Interviewer: How does a small helical binder cover a nonpolar patch ringed by arginines and lysines? That is the problem posed by this site on the small ribosomal subunit protein bS16 of Hamiltonella defensa.

The target is: MVKIRLARHGSKKRPFYQIVVSDSRNARDGRFLENVGFFNPVASGKAEKLRLNIDRIEHWKNVGAELSERVQALVKAEKKNLQTAS

The starting 64-residue minibinder is: NSSDEDEDDEFMEDLIDAYEQTGDPTILAILLYFFLQEVKKKKGGLSPAAKKALKLILKALKKQ

Designer: Every structure and outcome here is computed, and none is measured. Each mutant is compared with the reference, meaning the best design so far, and its substitutions carry forward only if it improves on that.

Interviewer: Is E10Y+F11E, in the binder's first helix, worth making?

Designer: Probably not; binding is predicted to fall. Glutamate at 11 pairs with target R70 but loses the phenylalanine's contact with target F39, while Y10 gives up a salt bridge to target R8. Placing a charge against nonpolar surface may be costly, though either substitution could be responsible.

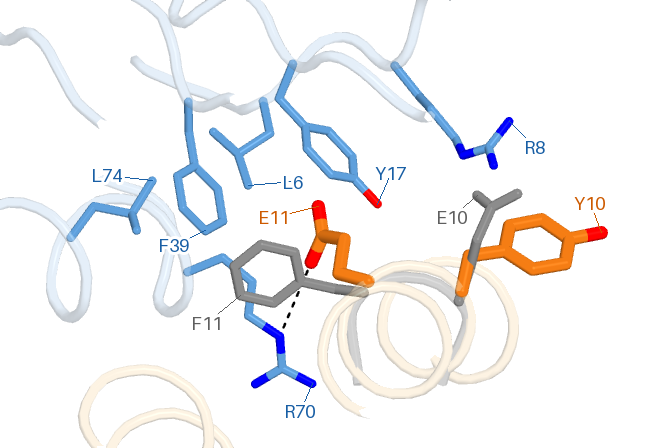
F11E and E10Y, old side chains gray and new ones orange, with target L6, R8, Y17, F39 and R70 in blue. Only one of the repeated predictions is pictured each time, with dashes for its possible hydrogen bonds; a bond that most other predictions lack is treated as absent in the text.

Interviewer: Would D8Q+Y33F make a stronger or weaker binder?

Designer: Neither; the prediction is comparable. Q8 trades a salt bridge with target R70 for a hydrogen bond to target E69. In the second helix, F33 touches the same residues as the tyrosine, suggesting the hydroxyl adds little.

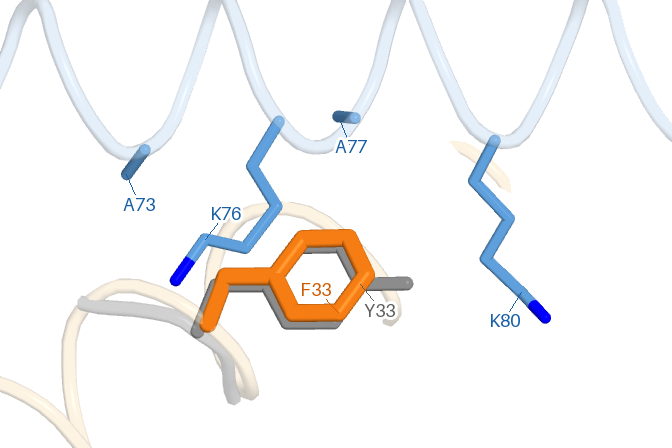
Y33F beside target A73, K76, A77 and K80.

Interviewer: Does D8E+D14W reduce binding?

Designer: Yes, it is predicted to. W14 still lies against target P15 and Y17, but lacks the aspartate's salt bridge to target R8 and hydrogen bond to Y17. Binder E8 also loses the pairing with target R70. Bulk seems a poor replacement for those polar links.

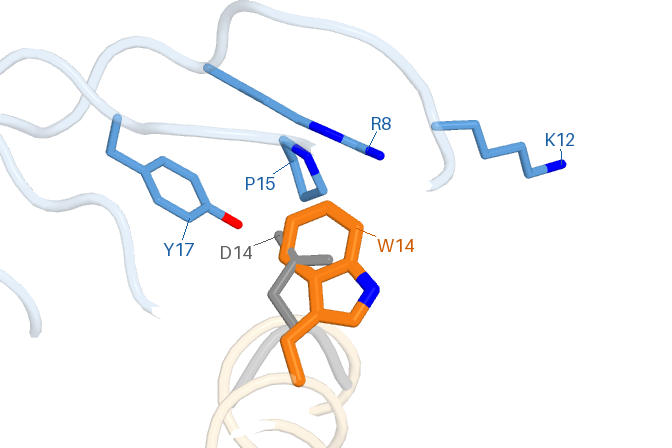
D14W with target R8, K12, P15 and Y17.

Interviewer: I'm thinking about F34H+E38L in the second helix. Worth it?

Designer: Not for binding; no change is expected. H34 keeps contact with target R70 but leaves E69 and A73. L38 removes a negative charge near target E69, so reduced repulsion may offset the lost packing.

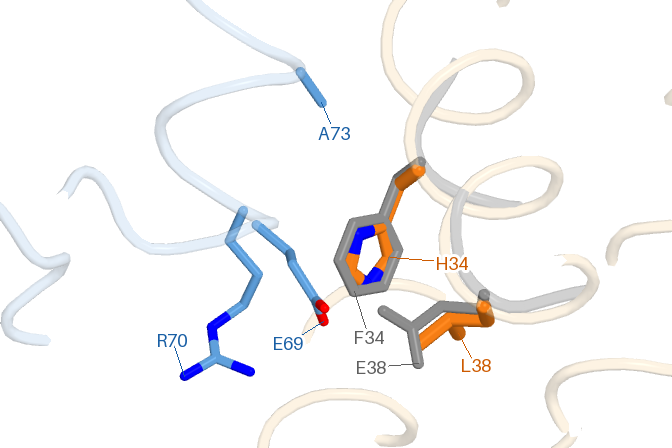
F34H and E38L near target E69, R70 and A73.

Interviewer: With D24Y+E38I, would you call the binder stronger or weaker?

Designer: Neither, as modelled. In the binder's connecting loop, Y24 still rests on target K49, exchanging that salt bridge for a hydrogen bond to the backbone of target G45, perhaps an even trade. I38 makes no lasting contact.

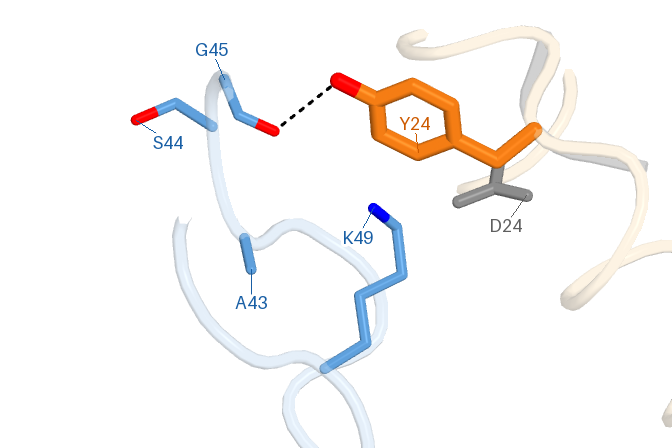
D24Y with target A43, S44, G45 and K49.

Interviewer: Does T22E+T26L+A29L+Y33E reduce binding?

Designer: No, predicted binding increases, and this becomes the reference. Positions that had little or no contact now engage the target: E22 pairs with its K49, L26 reaches L50, and L29 meets A77 and K80. E33 retains the tyrosine's contacts and adds a salt bridge to target K80. The broader interface probably helps, but no single substitution can take the credit.

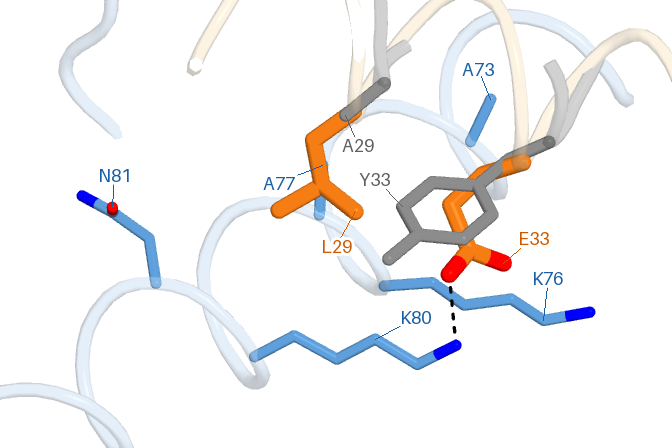
Y33E and A29L along target A73, K76, A77, K80 and N81.

Interviewer: Is E33D+F34L worth adding?

Designer: Probably not; weaker binding is expected. The shorter D33 pairs with target K76 instead of K80 and no longer touches A77. L34 loses target E69, and binder L29 comes away from target A77 and K80. Shorter side chains appear to cover this target helix less well.

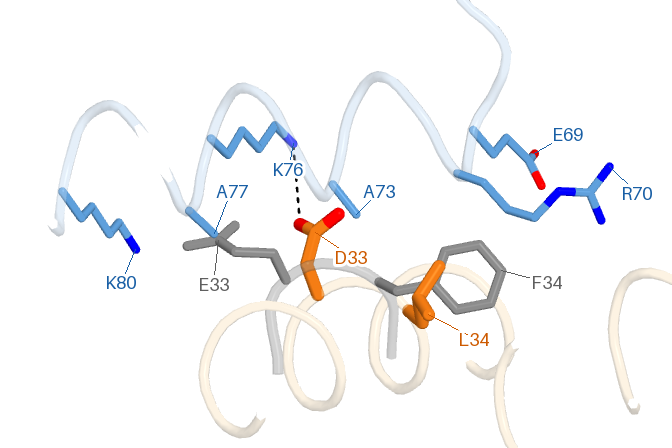
E33D and F34L with target E69, R70, A73, K76, A77 and K80.

Interviewer: Stronger or weaker with F11Y+L15W+I27M+I30V?

Designer: Much weaker, by prediction. Y11 retains only target Y17, while the large W15 takes over the surface that F11 covered, including target L6, F39 and R70. M27 loses target P41, and V30 loses F39. The tryptophan's extensive contacts apparently cannot compensate for rearranging the nonpolar centre.

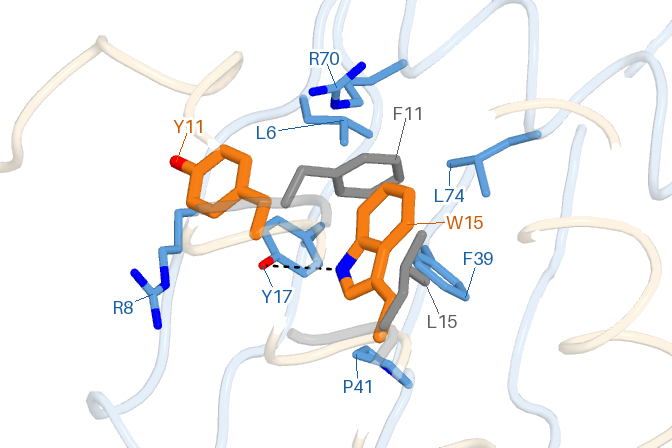
F11Y and L15W among target L6, Y17, F39, P41, R70 and L74.

Interviewer: Does E10Q+D14E reduce binding?

Designer: No, predicted binding holds. E14 preserves the salt bridge to target R8 and the hydrogen bond to Y17, while Q10 only grazes R8. An acid at 14 may be enough to satisfy that arginine. The reference stays.

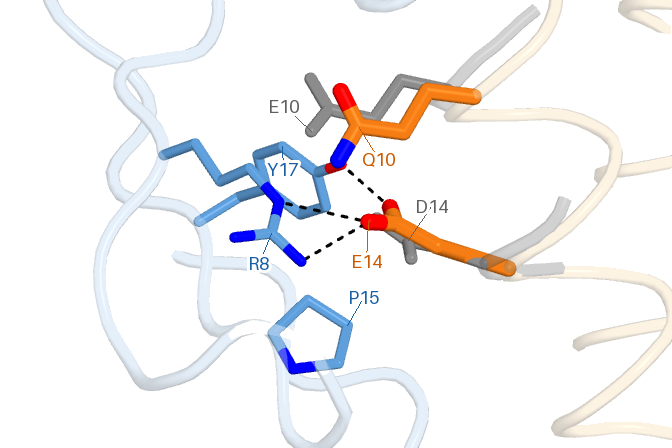
D14E and E10Q beside target R8, P15 and Y17.

Interviewer: Would Q37L+G45R be worthwhile?

Designer: Probably, yes. A gain in binding is predicted, and both substitutions carry forward. L37 gives up a hydrogen bond to the backbone of target E69 but lies across E69, Q72 and A73; even polar residues offer carbon surface to a leucine. Binder R45, in a loop, has no stable target contact, so its contribution is unclear.

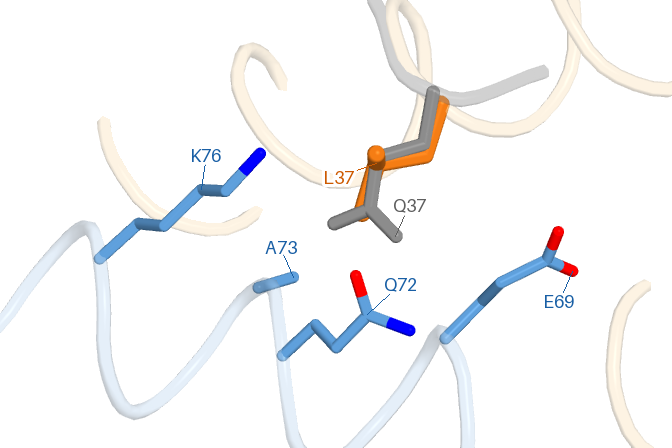
Q37L with target E69, Q72, A73 and K76.

Interviewer: If E10N+F11L+I27K+E33Q were made, would the result be stronger or weaker?

Designer: Far weaker, in the prediction. L11 no longer reaches target L6, and K27 leaves target F39 and P41 while putting a positive charge by K49. N10 and Q33 forfeit salt bridges to target R8 and K80. Packing and charge pairing suffer together.

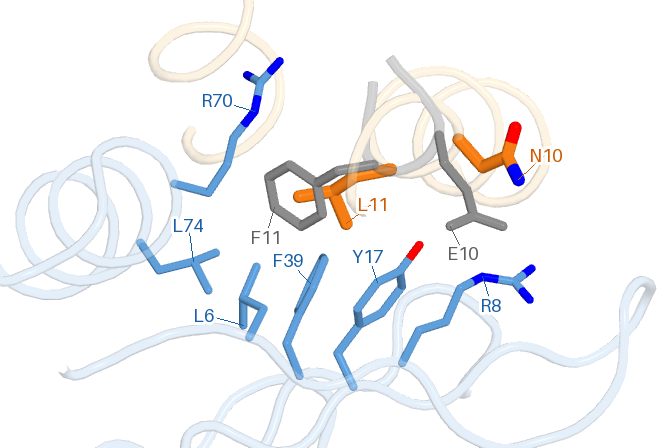
F11L and E10N near target L6, R8, Y17, F39 and R70.

Interviewer: Does F11V+L37K reduce binding?

Designer: Yes, a large drop is predicted. V11 loses target L6 and F39, presumably because valine is too short. K37 hydrogen-bonds to target Q72 but lacks the leucine's contact with E69, and binder K40 now sits near the like-charged target K76.

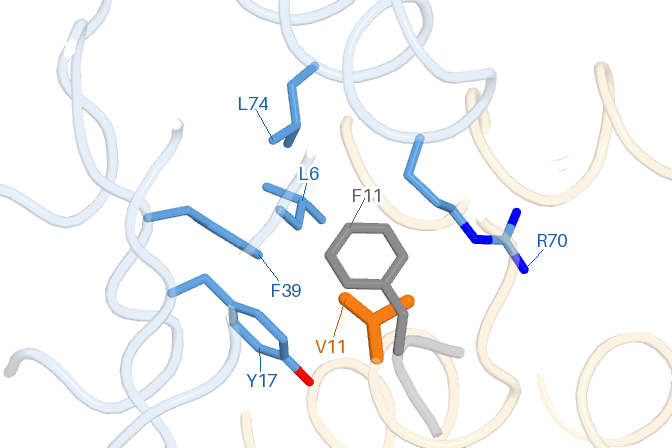
F11V with target L6, Y17, F39, R70 and L74.

Interviewer: What about N1S+S2P+D4E+E10Q? Worth it?

Designer: Probably, yes; computed binding improves, making this the reference. E4 gains a salt bridge to target R70, while Q10 stays against target R8 without the charge pairing. S1 and P2 make no persistent target contact. They might influence how the helix starts, but the contacts don't settle where the gain arises.

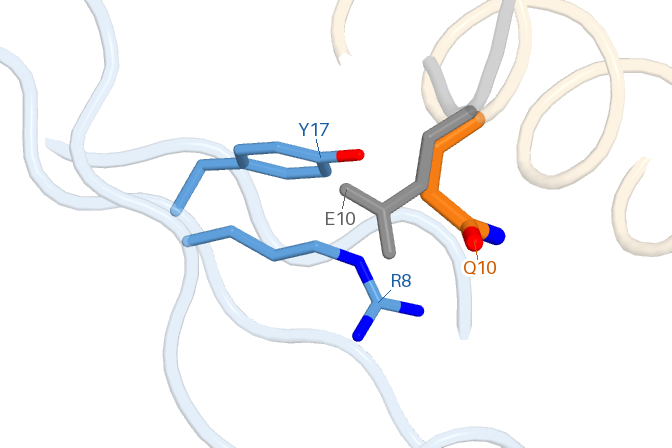
E10Q beside target R8 and Y17.

Interviewer: Would S3E+Q10E+D24S+E33Y bind more strongly or more weakly?

Designer: Much more weakly, as modelled, and the binder shifts on the target. E10 pairs with target R8 and R28, but S24 and Y33 lose their contacts, binder E22 loses its bridge to target K49, and E3 engages nothing. Tyrosine at 33 packs well in the starting design, so its detachment here probably reflects the combination.

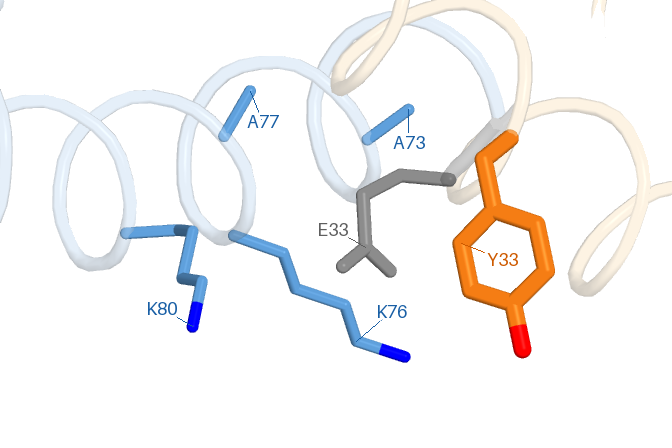
E33Y with target A73, K76, A77 and K80.

Interviewer: Does I27V+E38M reduce binding?

Designer: No, it is predicted to increase it, and this mutant becomes the reference. M38 rests against target E69, where glutamate brought a like charge, and binder L37 now reaches target K76. V27 keeps target K49 but loses F39 and P41. Leucine and isoleucine at 38 came with no gain in earlier mutants, so methionine's packing may matter beyond removing the charge, though V27 could also contribute.

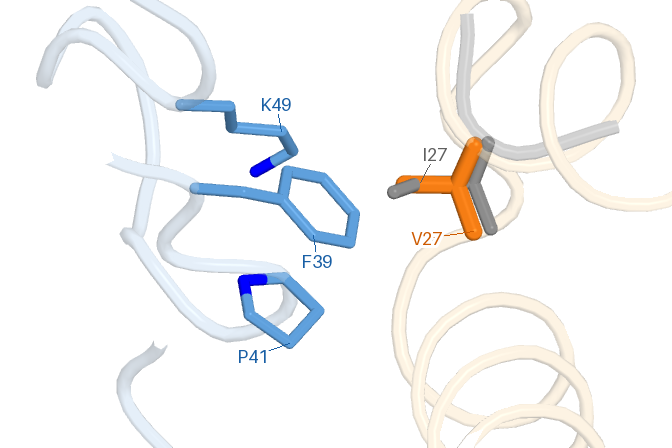
I27V near target F39, P41 and K49.

Interviewer: Is E22A+V27L+L29W+K41I worth making?

Designer: Probably not; binding is expected to decline. A22 and I41 remove salt bridges to target K49 and E69, and W29 keeps only target K80, losing A77 and N81. L27 recovers target F39 and P41, but that seems insufficient.

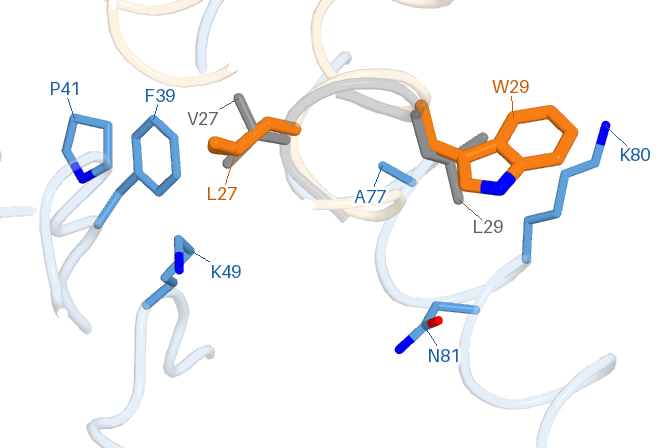
V27L and L29W with target F39, P41, K49, A77, K80 and N81.

Interviewer: And E7A+F11V+F34V+K41R, stronger or weaker?

Designer: Far weaker, according to the prediction. V11 again misses target L6 and F39, and V34 retains only target A73. A7 cannot form a salt bridge with target R70, while R41, though still paired with target E69, brings positive charge close to that arginine. Removing both rings probably leaves the centre poorly filled.

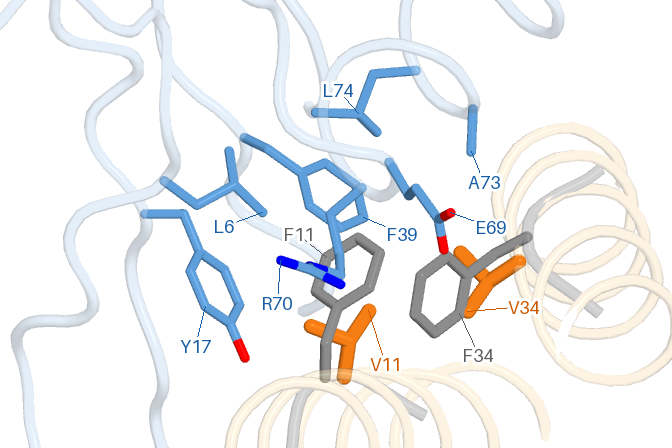
F11V and F34V among target L6, Y17, F39, E69, R70 and A73.

Interviewer: Does L29Y+I30A reduce binding?

Designer: No, modelled binding holds, and the reference is unchanged. A30 largely withdraws from target F39, L74 and A77. However, Y29 keeps the leucine's contacts and hydrogen-bonds to target T84, and binder F11 picks up target L74, which may compensate.

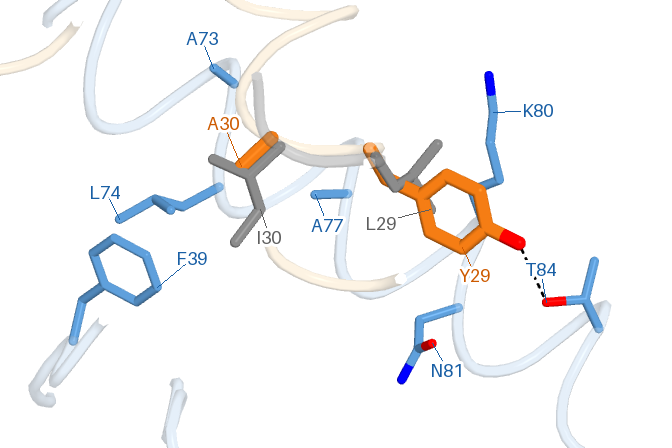
L29Y and I30A with target F39, L74, A77, K80, N81 and T84.

Interviewer: Would E7K+L15I+A18I+F34Y be worth it?

Designer: Probably not; a loss of binding is predicted. K7 loses the salt bridge to target R70, I15 only brushes target F39, and binder D14 packs less against target Y17. I18 adds target P15 and V42, and Y34 keeps the phenylalanine's contacts, so the losses at 7 and 15 are plausible causes.

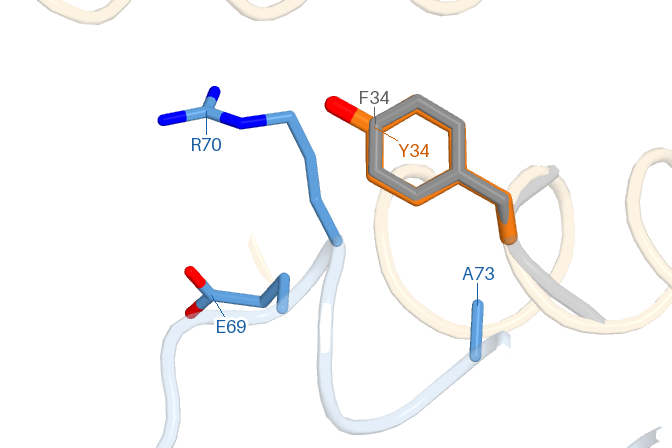
F34Y beside target E69, R70 and A73.

Interviewer: Which design comes out best overall?

Designer: The one carrying T22E+T26L+A29L+Y33E, Q37L+G45R, N1S+S2P+D4E+E10Q and I27V+E38M. It is predicted to bind far better than the starting design, with a confidently modelled interface.

Its sequence is: SPSEEDEDDQFMEDLIDAYEQEGDPLVLLILLEFFLLMVKKKKGRLSPAAKKALKLILKALKKQ

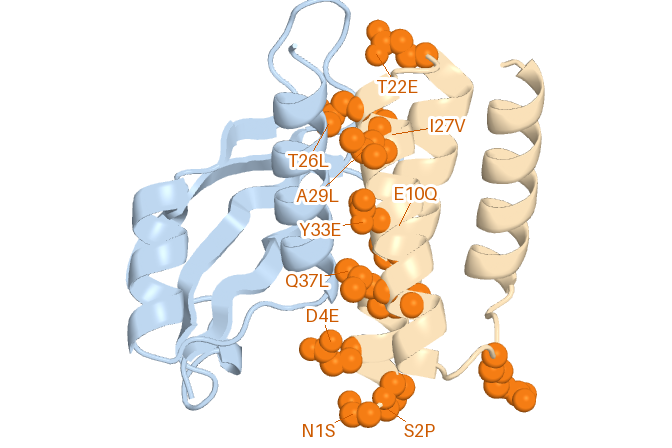
The final complex, with the target pale blue, the binder pale orange and side chains that differ from the start as orange spheres.

Interviewer: So what does this target want from a binder?

Designer: The predictions favor a nonpolar centre with complementary charges around it, although every substitution comes with others, so individual roles are inferred. Phenylalanine at binder position 11 spans target L6, Y17, F39 and R70, and every mutant replacing it fares worse, usually much worse. Binder L15 and F34 flank it. Along the second helix, leucines at 26, 29 and 37 and methionine at 38 extend the packing, while 27 and 30 can accept smaller nonpolar side chains in some combinations.

At the rim, the predictions favor acids at 7 for target R70, at 14 for R8 and Y17, and at 22 for K49, with glutamate at 33 for K80 and lysine at 41 for E69. Position 10 need not be charged. They disfavor shrinking or charging position 11, tryptophan at 14, 15 or 29, and positive side chains facing the target's arginines and lysines.